# Design review: a minibinder for a Sphingobacteriaceae plasmid stabilization protein

Target sequence: MDYGLYFLDEVKSDIREAKDLYKTQKPGLEKRFAQEIKKSILKLQNHPKSYEIRYKNIRSVFTEVFPYAIHFFIDDKLKQVVIIAILHQSRNQNINQDR

Starting binder, 80 residues: MSIYDFLDEKQKELVELIKKAKTADDMSNNDFSYSWGLIVKLIKKARKYPEIRGEAKKVAYKYKSLSPDFPEDQVKKLDQ

Structure prediction before any mutation:
Amino acid sequence: MDYGLYFLDEVKSDIREAKDLYKTQKPGLEKRFAQEIKKSILKLQNHPKSYEIRYKNIRSVFTEVFPYAIHFFIDDKLKQVVIIAILHQSRNQNINQDR
Amino acid sequence: MSIYDFLDEKQKELVELIKKAKTADDMSNNDFSYSWGLIVKLIKKARKYPEIRGEAKKVAYKYKSLSPDFPEDQVKKLDQ
Repeated sequence: MDYGLYFLDEVKSDIREAKDLYKTQKPGLEKRFAQEIKKSILKLQNHPKSYEIRYKNIRSVFTEVFPYAIHFFIDDKLKQVVIIAILHQSRNQNINQDR
Repeated sequence: MSIYDFLDEKQKELVELIKKAKTADDMSNNDFSYSWGLIVKLIKKARKYPEIRGEAKKVAYKYKSLSPDFPEDQVKKLDQ
């Protein structure tokens, strides 16, 4: 089932701000970030219900390389995946330290 | 200046629904989910416009009480 895609306006701003920050840290890093976000969004758009609900109707997907979570919900009446937030996840780094 | 100066009519309605809700079930799933993003927006605006911080805090903490899964570090930005 094909779903439309909708971004809340603040999410678009958040992506731009993250890209600017990464570009300042290392030129080229912002492009890798954008590519990972775009790939993650296209994947969730294709099979949005395969991602677990965290609470009520909200689902999350975590990017692997960059420490971000993409939060979204599915509006079944409108057949849209609605991206509600893309937030930095500082605690994801602790998982990689564990043996 | 008020948080409402930054909100469209749907977002104003969501703020009022958040204020009235006793539990998450008092809001439709869609309204609850849209409110998640609205709270992130309010937090960002309150950091830029300190005069609305008190009002933004009230709404954000109320929503956090309805949504235990809402990121704690986001609401803590209003305490800075």

The site on this plasmid stabilization protein centers on strands carrying His71, Phe73, Val82, Ile84, Ala85 and Leu87. Around them lie a loop with Arg54, Tyr55, Lys56, Asn57 and Ile58, and an acidic helical patch of Glu10, Asp14 and Glu17. The binder meets this surface mainly with helix 2 and nearby loops.

All structures and binding outcomes here are predicted from models, not measured. Each step makes replacements in the baseline, the best binder so far.

## 1. Tyrosine 34 to leucine

In helix 2, the binder's Tyr34 rests against target Leu8, Phe73 and Val82. With leucine, computed binding is about unchanged. Leu34 loses Val82 but keeps the other partners, so a smaller hydrophobic group seems adequate. The baseline stays.

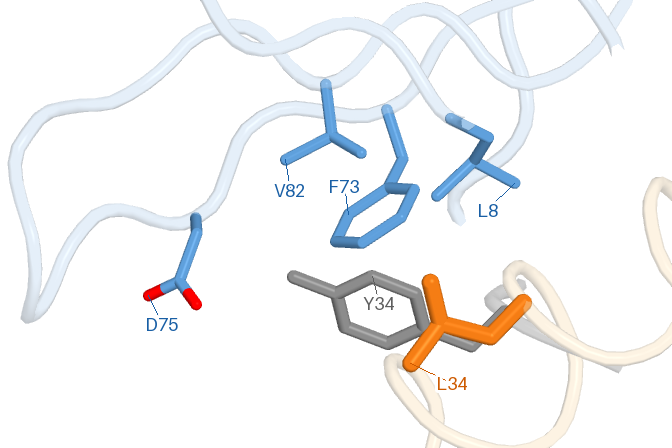
Tyrosine 34 to leucine near target Leu8, Phe73 and Val82, with the old side chain gray, the new one orange and target residues blue. The close-ups each come from a single predicted structure, whose polar contacts are dashed; the text counts only contacts that most of the models share.

## 2. Proline 71 to lysine

The binder's loop residue Pro71 only grazes target Leu87. Lysine comes out level in the prediction and is not kept. It finds no lasting partner, suggesting a peripheral position.

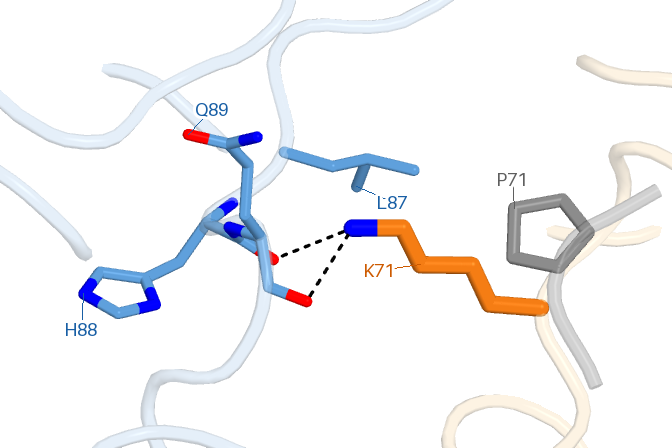
Proline 71 to lysine near target Leu87, His88 and Gln89.

## 3. Phenylalanine 32 to glutamine

Phe32, in binder helix 2, lies against target Tyr55, Lys56 and Ile58. Computed binding goes down sharply, and the baseline stands. The variant has no reliable pose, probably because a polar amide cannot replace the ring's broad nonpolar surface.

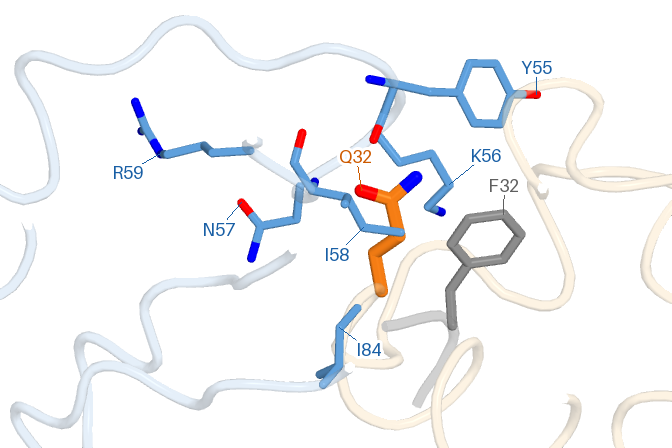
Phenylalanine 32 to glutamine, overlaid on the baseline pose beside target Tyr55, Lys56 and Ile58.

## 4. Lysine 41 to glutamate

From helix 2, the binder's Lys41 touches target Glu10. Reversing the charge makes little predicted difference, so lysine stays. Glu41 still touches Glu10 and sits near the like charge of target Asp14, while binder Gln11 gains a hydrogen bond to Glu10. Gains and losses may cancel.

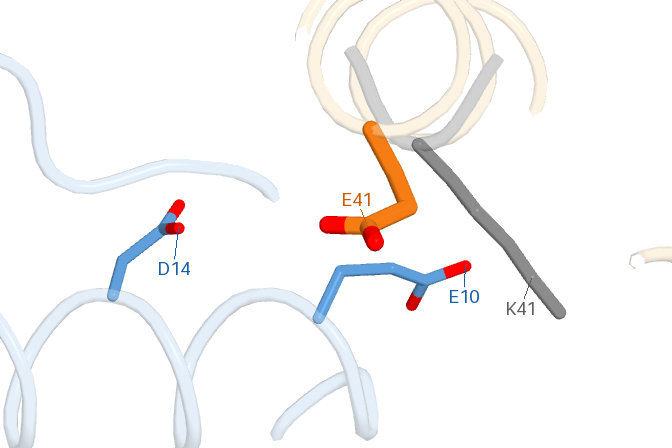
Lysine 41 to glutamate beside target Glu10 and Asp14.

## 5. Phenylalanine 32 to proline and tyrosine 34 to lysine

The binder's Phe32 covers target Tyr55, Lys56 and Ile58, and its Tyr34 covers Leu8, Phe73 and Val82. The pair is strongly disfavored by the calculation and dropped. No dependable pose emerges. Proline can disrupt a helix and lysine brings charge to a nonpolar patch, but their effects cannot be separated.

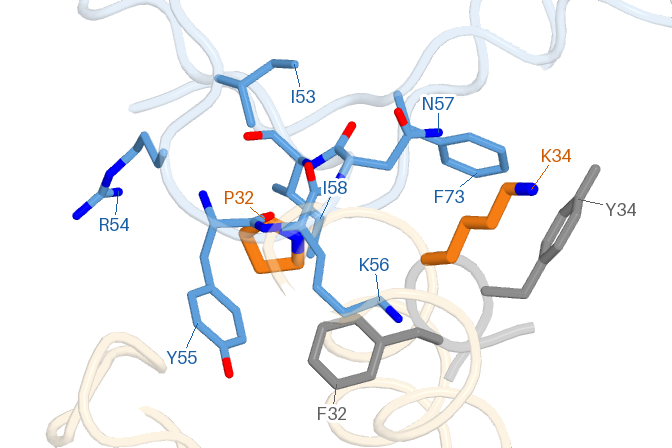
Phenylalanine 32 to proline and tyrosine 34 to lysine, overlaid on the baseline pose near target Tyr55, Lys56, Ile58 and Phe73.

## 6. Tryptophan 36 to threonine and glutamine 74 to tryptophan

Trp36, in binder helix 2, spans target Ile58, His71, Ile84, Ala85 and Leu87; Gln74, in helix 4, also meets Leu87. This variant is expected to be a weaker binder and is set aside. Thr36 reaches only Tyr55, Ile58 and Ile84, while Trp74 stays on Leu87. The pose shifts, and backbone hydrogen bonds to target Lys56 disappear. Threonine may underfill the site, though either replacement could contribute.

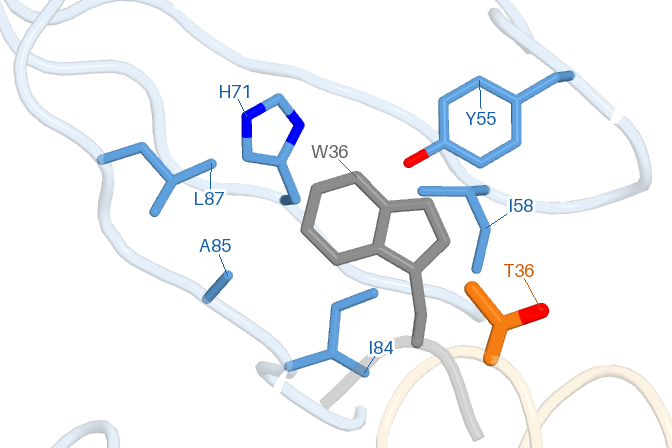
Tryptophan 36 to threonine among target Tyr55, Ile58, His71, Ile84, Ala85 and Leu87.

## 7. Phenylalanine 32 to glutamate

The binder's Phe32 again starts against target Tyr55, Lys56 and Ile58. Glutamate comes out far behind in the prediction and is discarded. The model cannot place it with confidence. Even beside a lysine, an acid apparently cannot substitute for hydrophobic packing.

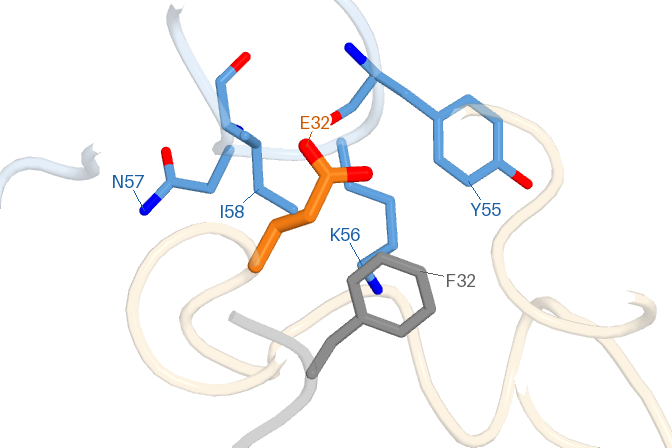
Phenylalanine 32 to glutamate, overlaid on the baseline pose beside target Tyr55, Lys56, Asn57 and Ile58.

## 8. Serine 33 to alanine

Ser33, in binder helix 2, sits against target Phe73. Computed binding goes up, and this becomes the baseline. Ala33 keeps that contact. Binder Asp25 gains a salt bridge to target Lys56, and binder Asn29 a backbone hydrogen bond to Asn57, although Leu66 loses its bond to target Tyr55. Alanine likely helps by favoring the helix and removing a hydroxyl from a nonpolar surface.

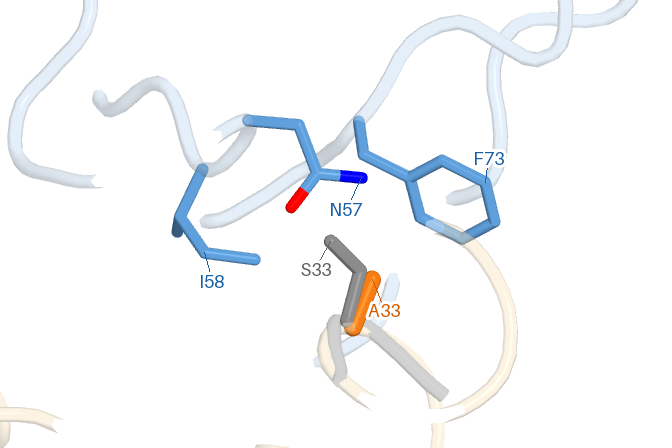
Serine 33 to alanine near target Asn57, Ile58 and Phe73.

## 9. Glutamate 72 to leucine

Glu72, in binder helix 4, has no persistent target contact. Computed binding holds steady, as does the baseline. Leucine engages nothing either, which probably explains the indifference.

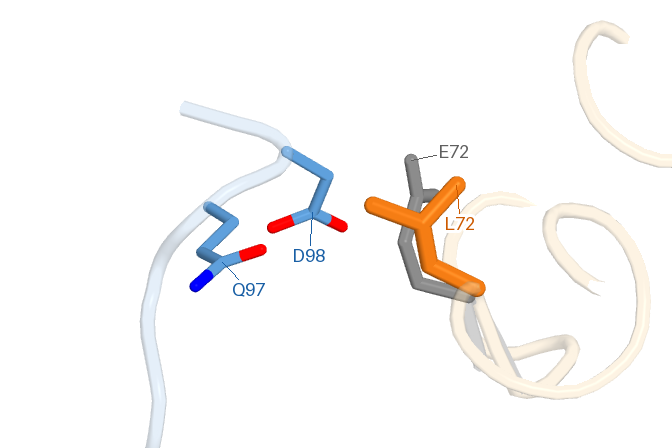
Glutamate 72 to leucine with target Gln97 and Asp98.

## 10. Proline 68 to arginine

The binder's loop residue Pro68 leans on target Tyr55. Arginine is disfavored by the calculation, so proline remains. Arg68 still meets Tyr55, and the contacts do not explain the decline. Lost loop rigidity or repulsion from target Arg54 is possible.

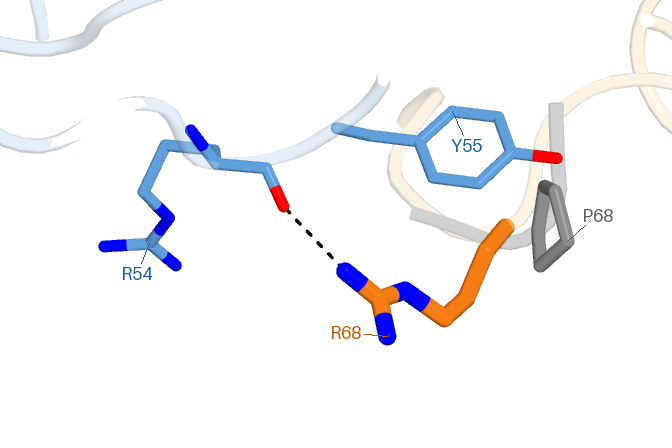
Proline 68 to arginine beside target Arg54 and Tyr55.

## 11. Serine 28 to proline and tryptophan 36 to phenylalanine

The binder's loop residue Ser28 brushes target Lys56, while its Trp36 covers Ile58, His71, Ile84, Ala85 and Leu87. The variant is expected to be a much weaker binder and is not adopted. Without a trustworthy pose, neither the stiffer loop nor the smaller ring can be singled out.

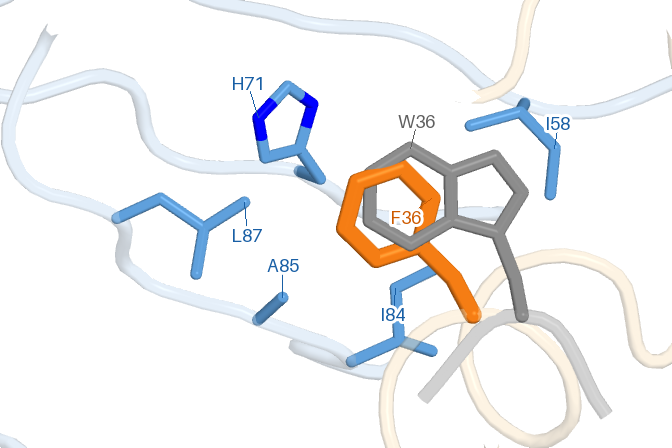
Tryptophan 36 to phenylalanine, overlaid on the baseline pose among target Ile58, His71, Ile84, Ala85 and Leu87.

## 12. Glutamine 11 to methionine and aspartate 25 to threonine

Gln11, in binder helix 1, skims target Glu10, and the binder's loop residue Asp25 forms a salt bridge with Lys56. Computed binding goes down steeply, leaving the baseline in place. Met11 has no stable partner, and Thr25 hardly reaches Lys56. The lost charge pair is a plausible cause, but is not tested alone.

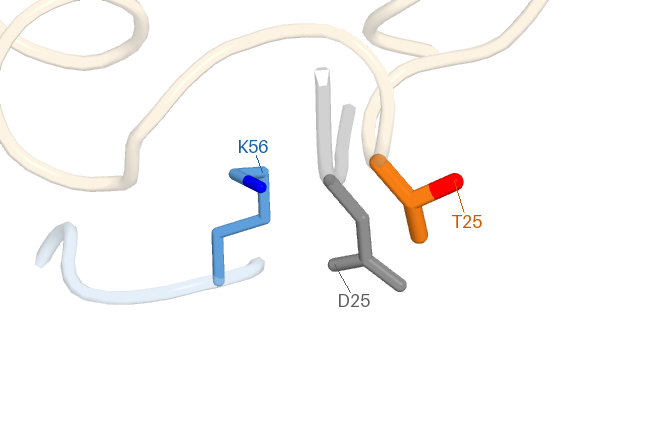
Aspartate 25 to threonine beside target Lys56.

## 13. Tryptophan 36 to phenylalanine and glutamate 72 to leucine

The binder's Trp36 contacts target Ile58, His71, Ile84, Ala85 and Leu87, while its Glu72 has no regular partner. The pair comes out ahead in the prediction, and both replacements enter the baseline. Phe36 keeps all those partners except Leu87, binder Ala33 now reaches Ile58, and Leu72 remains unengaged.

Leucine alone made no difference in step 9, which points toward phenylalanine, perhaps through a closer fit. Step 11 cautions that any benefit depends on the accompanying replacement.

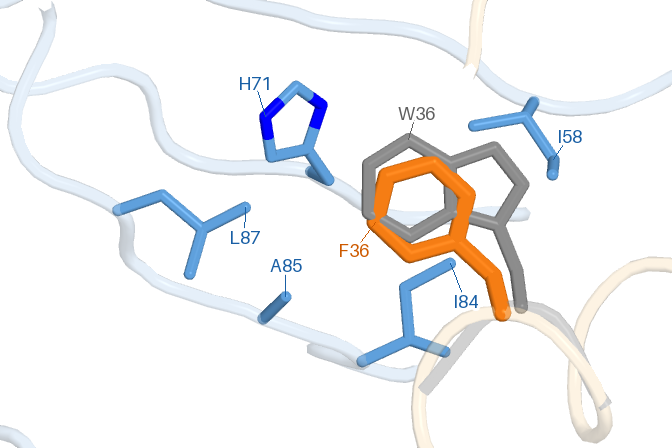
Tryptophan 36 to phenylalanine among target Ile58, His71, Ile84, Ala85 and Leu87.

## 14. Alanine 24 to arginine and lysine 41 to glutamate

The binder's loop residue Ala24 lightly touches target Tyr55 and Lys56, and its Lys41 meets Glu10. The calculation heavily disfavors the pair, which is dropped. No credible pose results. Glu41 was tolerated on an earlier baseline, so suspicion falls on a bulky positive arginine beside Lys56, though it is not isolated.

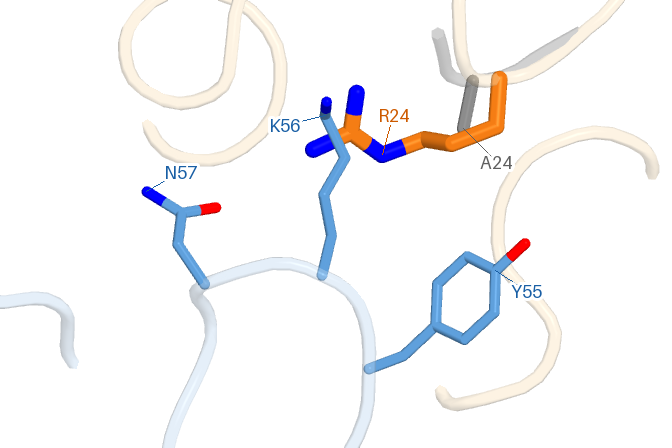
Alanine 24 to arginine, overlaid on the baseline pose near target Tyr55, Lys56 and Asn57.

## 15. Serine 28 to proline and glutamine 74 to glutamate

Binder Ser28 grazes target Lys56, and binder Gln74 rests on Leu87. The prediction is essentially a tie, so the baseline holds. Both new residues keep those contacts. Pro28 is tolerated here alongside Phe36, leaving step 11 unexplained.

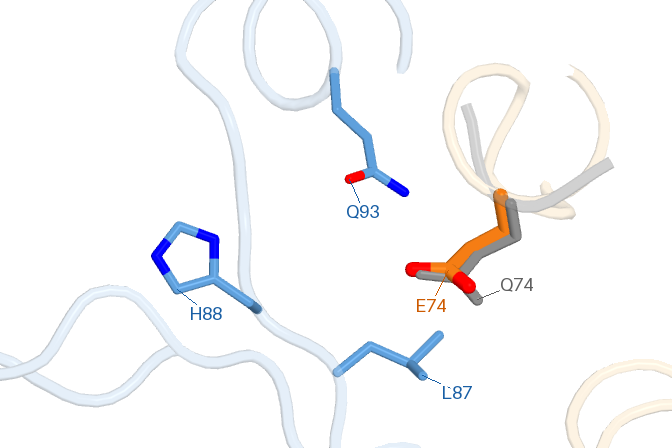
Glutamine 74 to glutamate near target Leu87, His88 and Gln93.

## 16. Aspartate 8 to asparagine and glutamine 74 to glutamate

The binder's loop residue Asp8 has no sustained target contact, while its Gln74 meets Leu87. Computed binding scarcely moves, and neither replacement is kept. Asn8 stays unengaged and Glu74 keeps Leu87, suggesting that charge matters little at these positions.

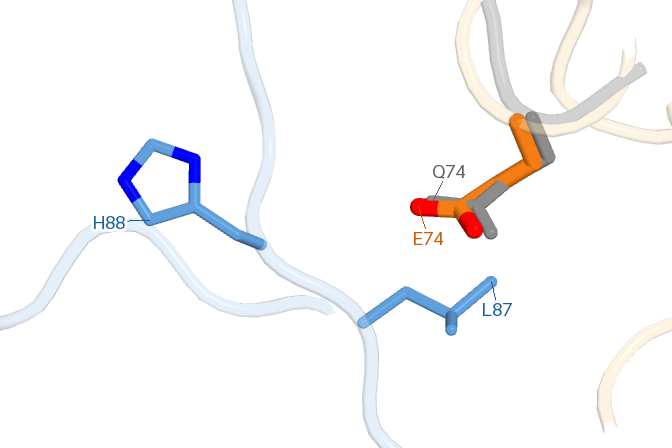
Glutamine 74 to glutamate beside target Leu87 and His88.

## 17. Glutamine 11 to glutamate

In this baseline, the binder's Gln11 has no consistent target partner. The calculation shows no real preference, and glutamine stays. Glu11 also makes no lasting contact, perhaps sitting too far from target Glu10 for repulsion to matter.

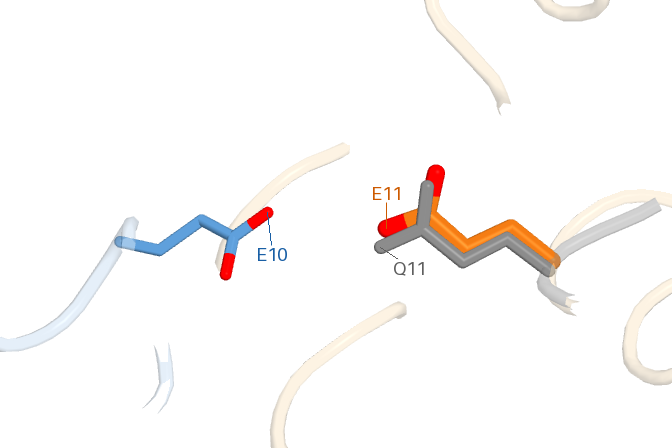
Glutamine 11 to glutamate with target Glu10.

## 18. Isoleucine 39 to valine

Ile39 belongs to binder helix 2 but does not engage the target. Valine is expected to bind about equally and is not retained. It too stays off the interface, where trimming a carbon apparently costs little.

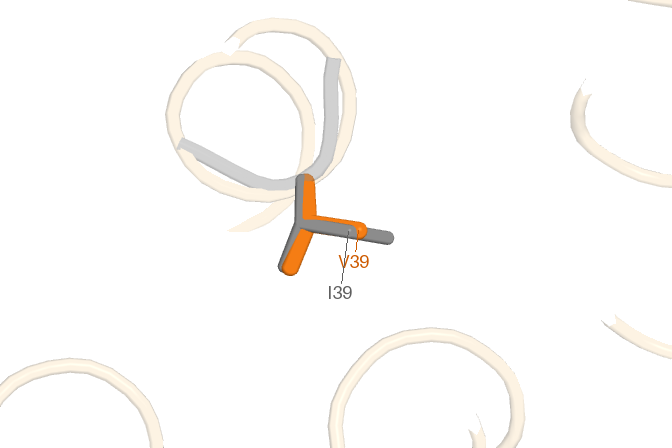
Isoleucine 39 to valine, with no target residue close enough to draw.

## 19. Arginine 53 to lysine

Arg53, in binder helix 3, makes no enduring target contact. Predicted binding stays about the same, and so does the baseline. Lysine preserves the charge and likewise finds no partner, so it probably changes little.

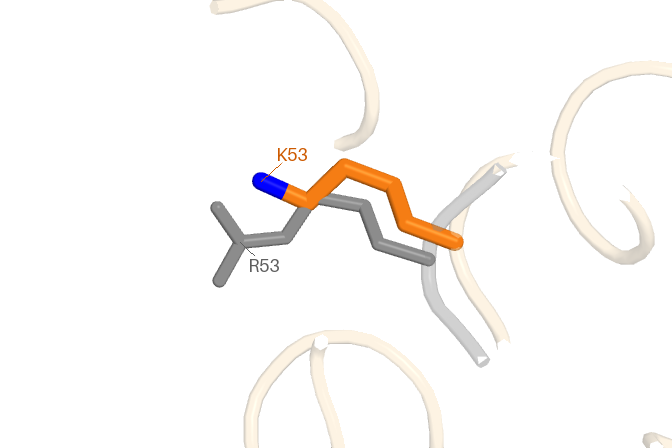
Arginine 53 to lysine, with no target residue within drawing range.

## The resulting design

The best design comes from step 13 and carries serine 33 to alanine, tryptophan 36 to phenylalanine and glutamate 72 to leucine. It is expected to be a much stronger binder than the start, with a confidently modeled interface.

Final sequence: MSIYDFLDEKQKELVELIKKAKTADDMSNNDFAYSFGLIVKLIKKARKYPEIRGEAKKVAYKYKSLSPDFPLDQVKKLDQ

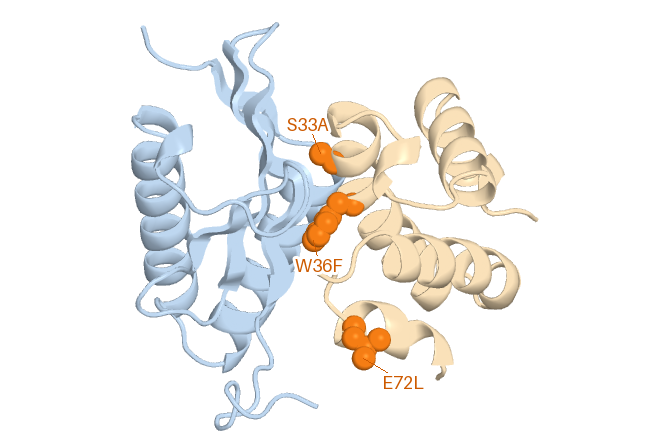
The final complex, with the target pale blue, the binder pale orange and side chains that differ from the start as orange spheres.

## What this target wants

The predictions favor a nonpolar face on binder helix 2. Phe32 covers target Tyr55, Lys56 and Ile58, small Ala33 meets Ile58 and Phe73, and Phe36 lies over Ile58, His71, Ile84 and Ala85. Position 34 accepts tyrosine or leucine against target Leu8 and Phe73.

Polar contacts frame this core in the model. Binder Asp25, Asn29 and the Met27 backbone hold target Lys56. Binder Asp69 pairs with target Arg54, and binder Lys44 with Glu10, Asp14 and Glu17, although neither binder residue is varied. Conservative replacements away from the interface make little predicted difference.

The calculations argue most clearly against glutamine or glutamate at binder position 32, and also against arginine in place of Pro68. On weaker evidence from paired replacements, they favor keeping an aromatic ring at 36, an acid at 25 and a small residue at 24.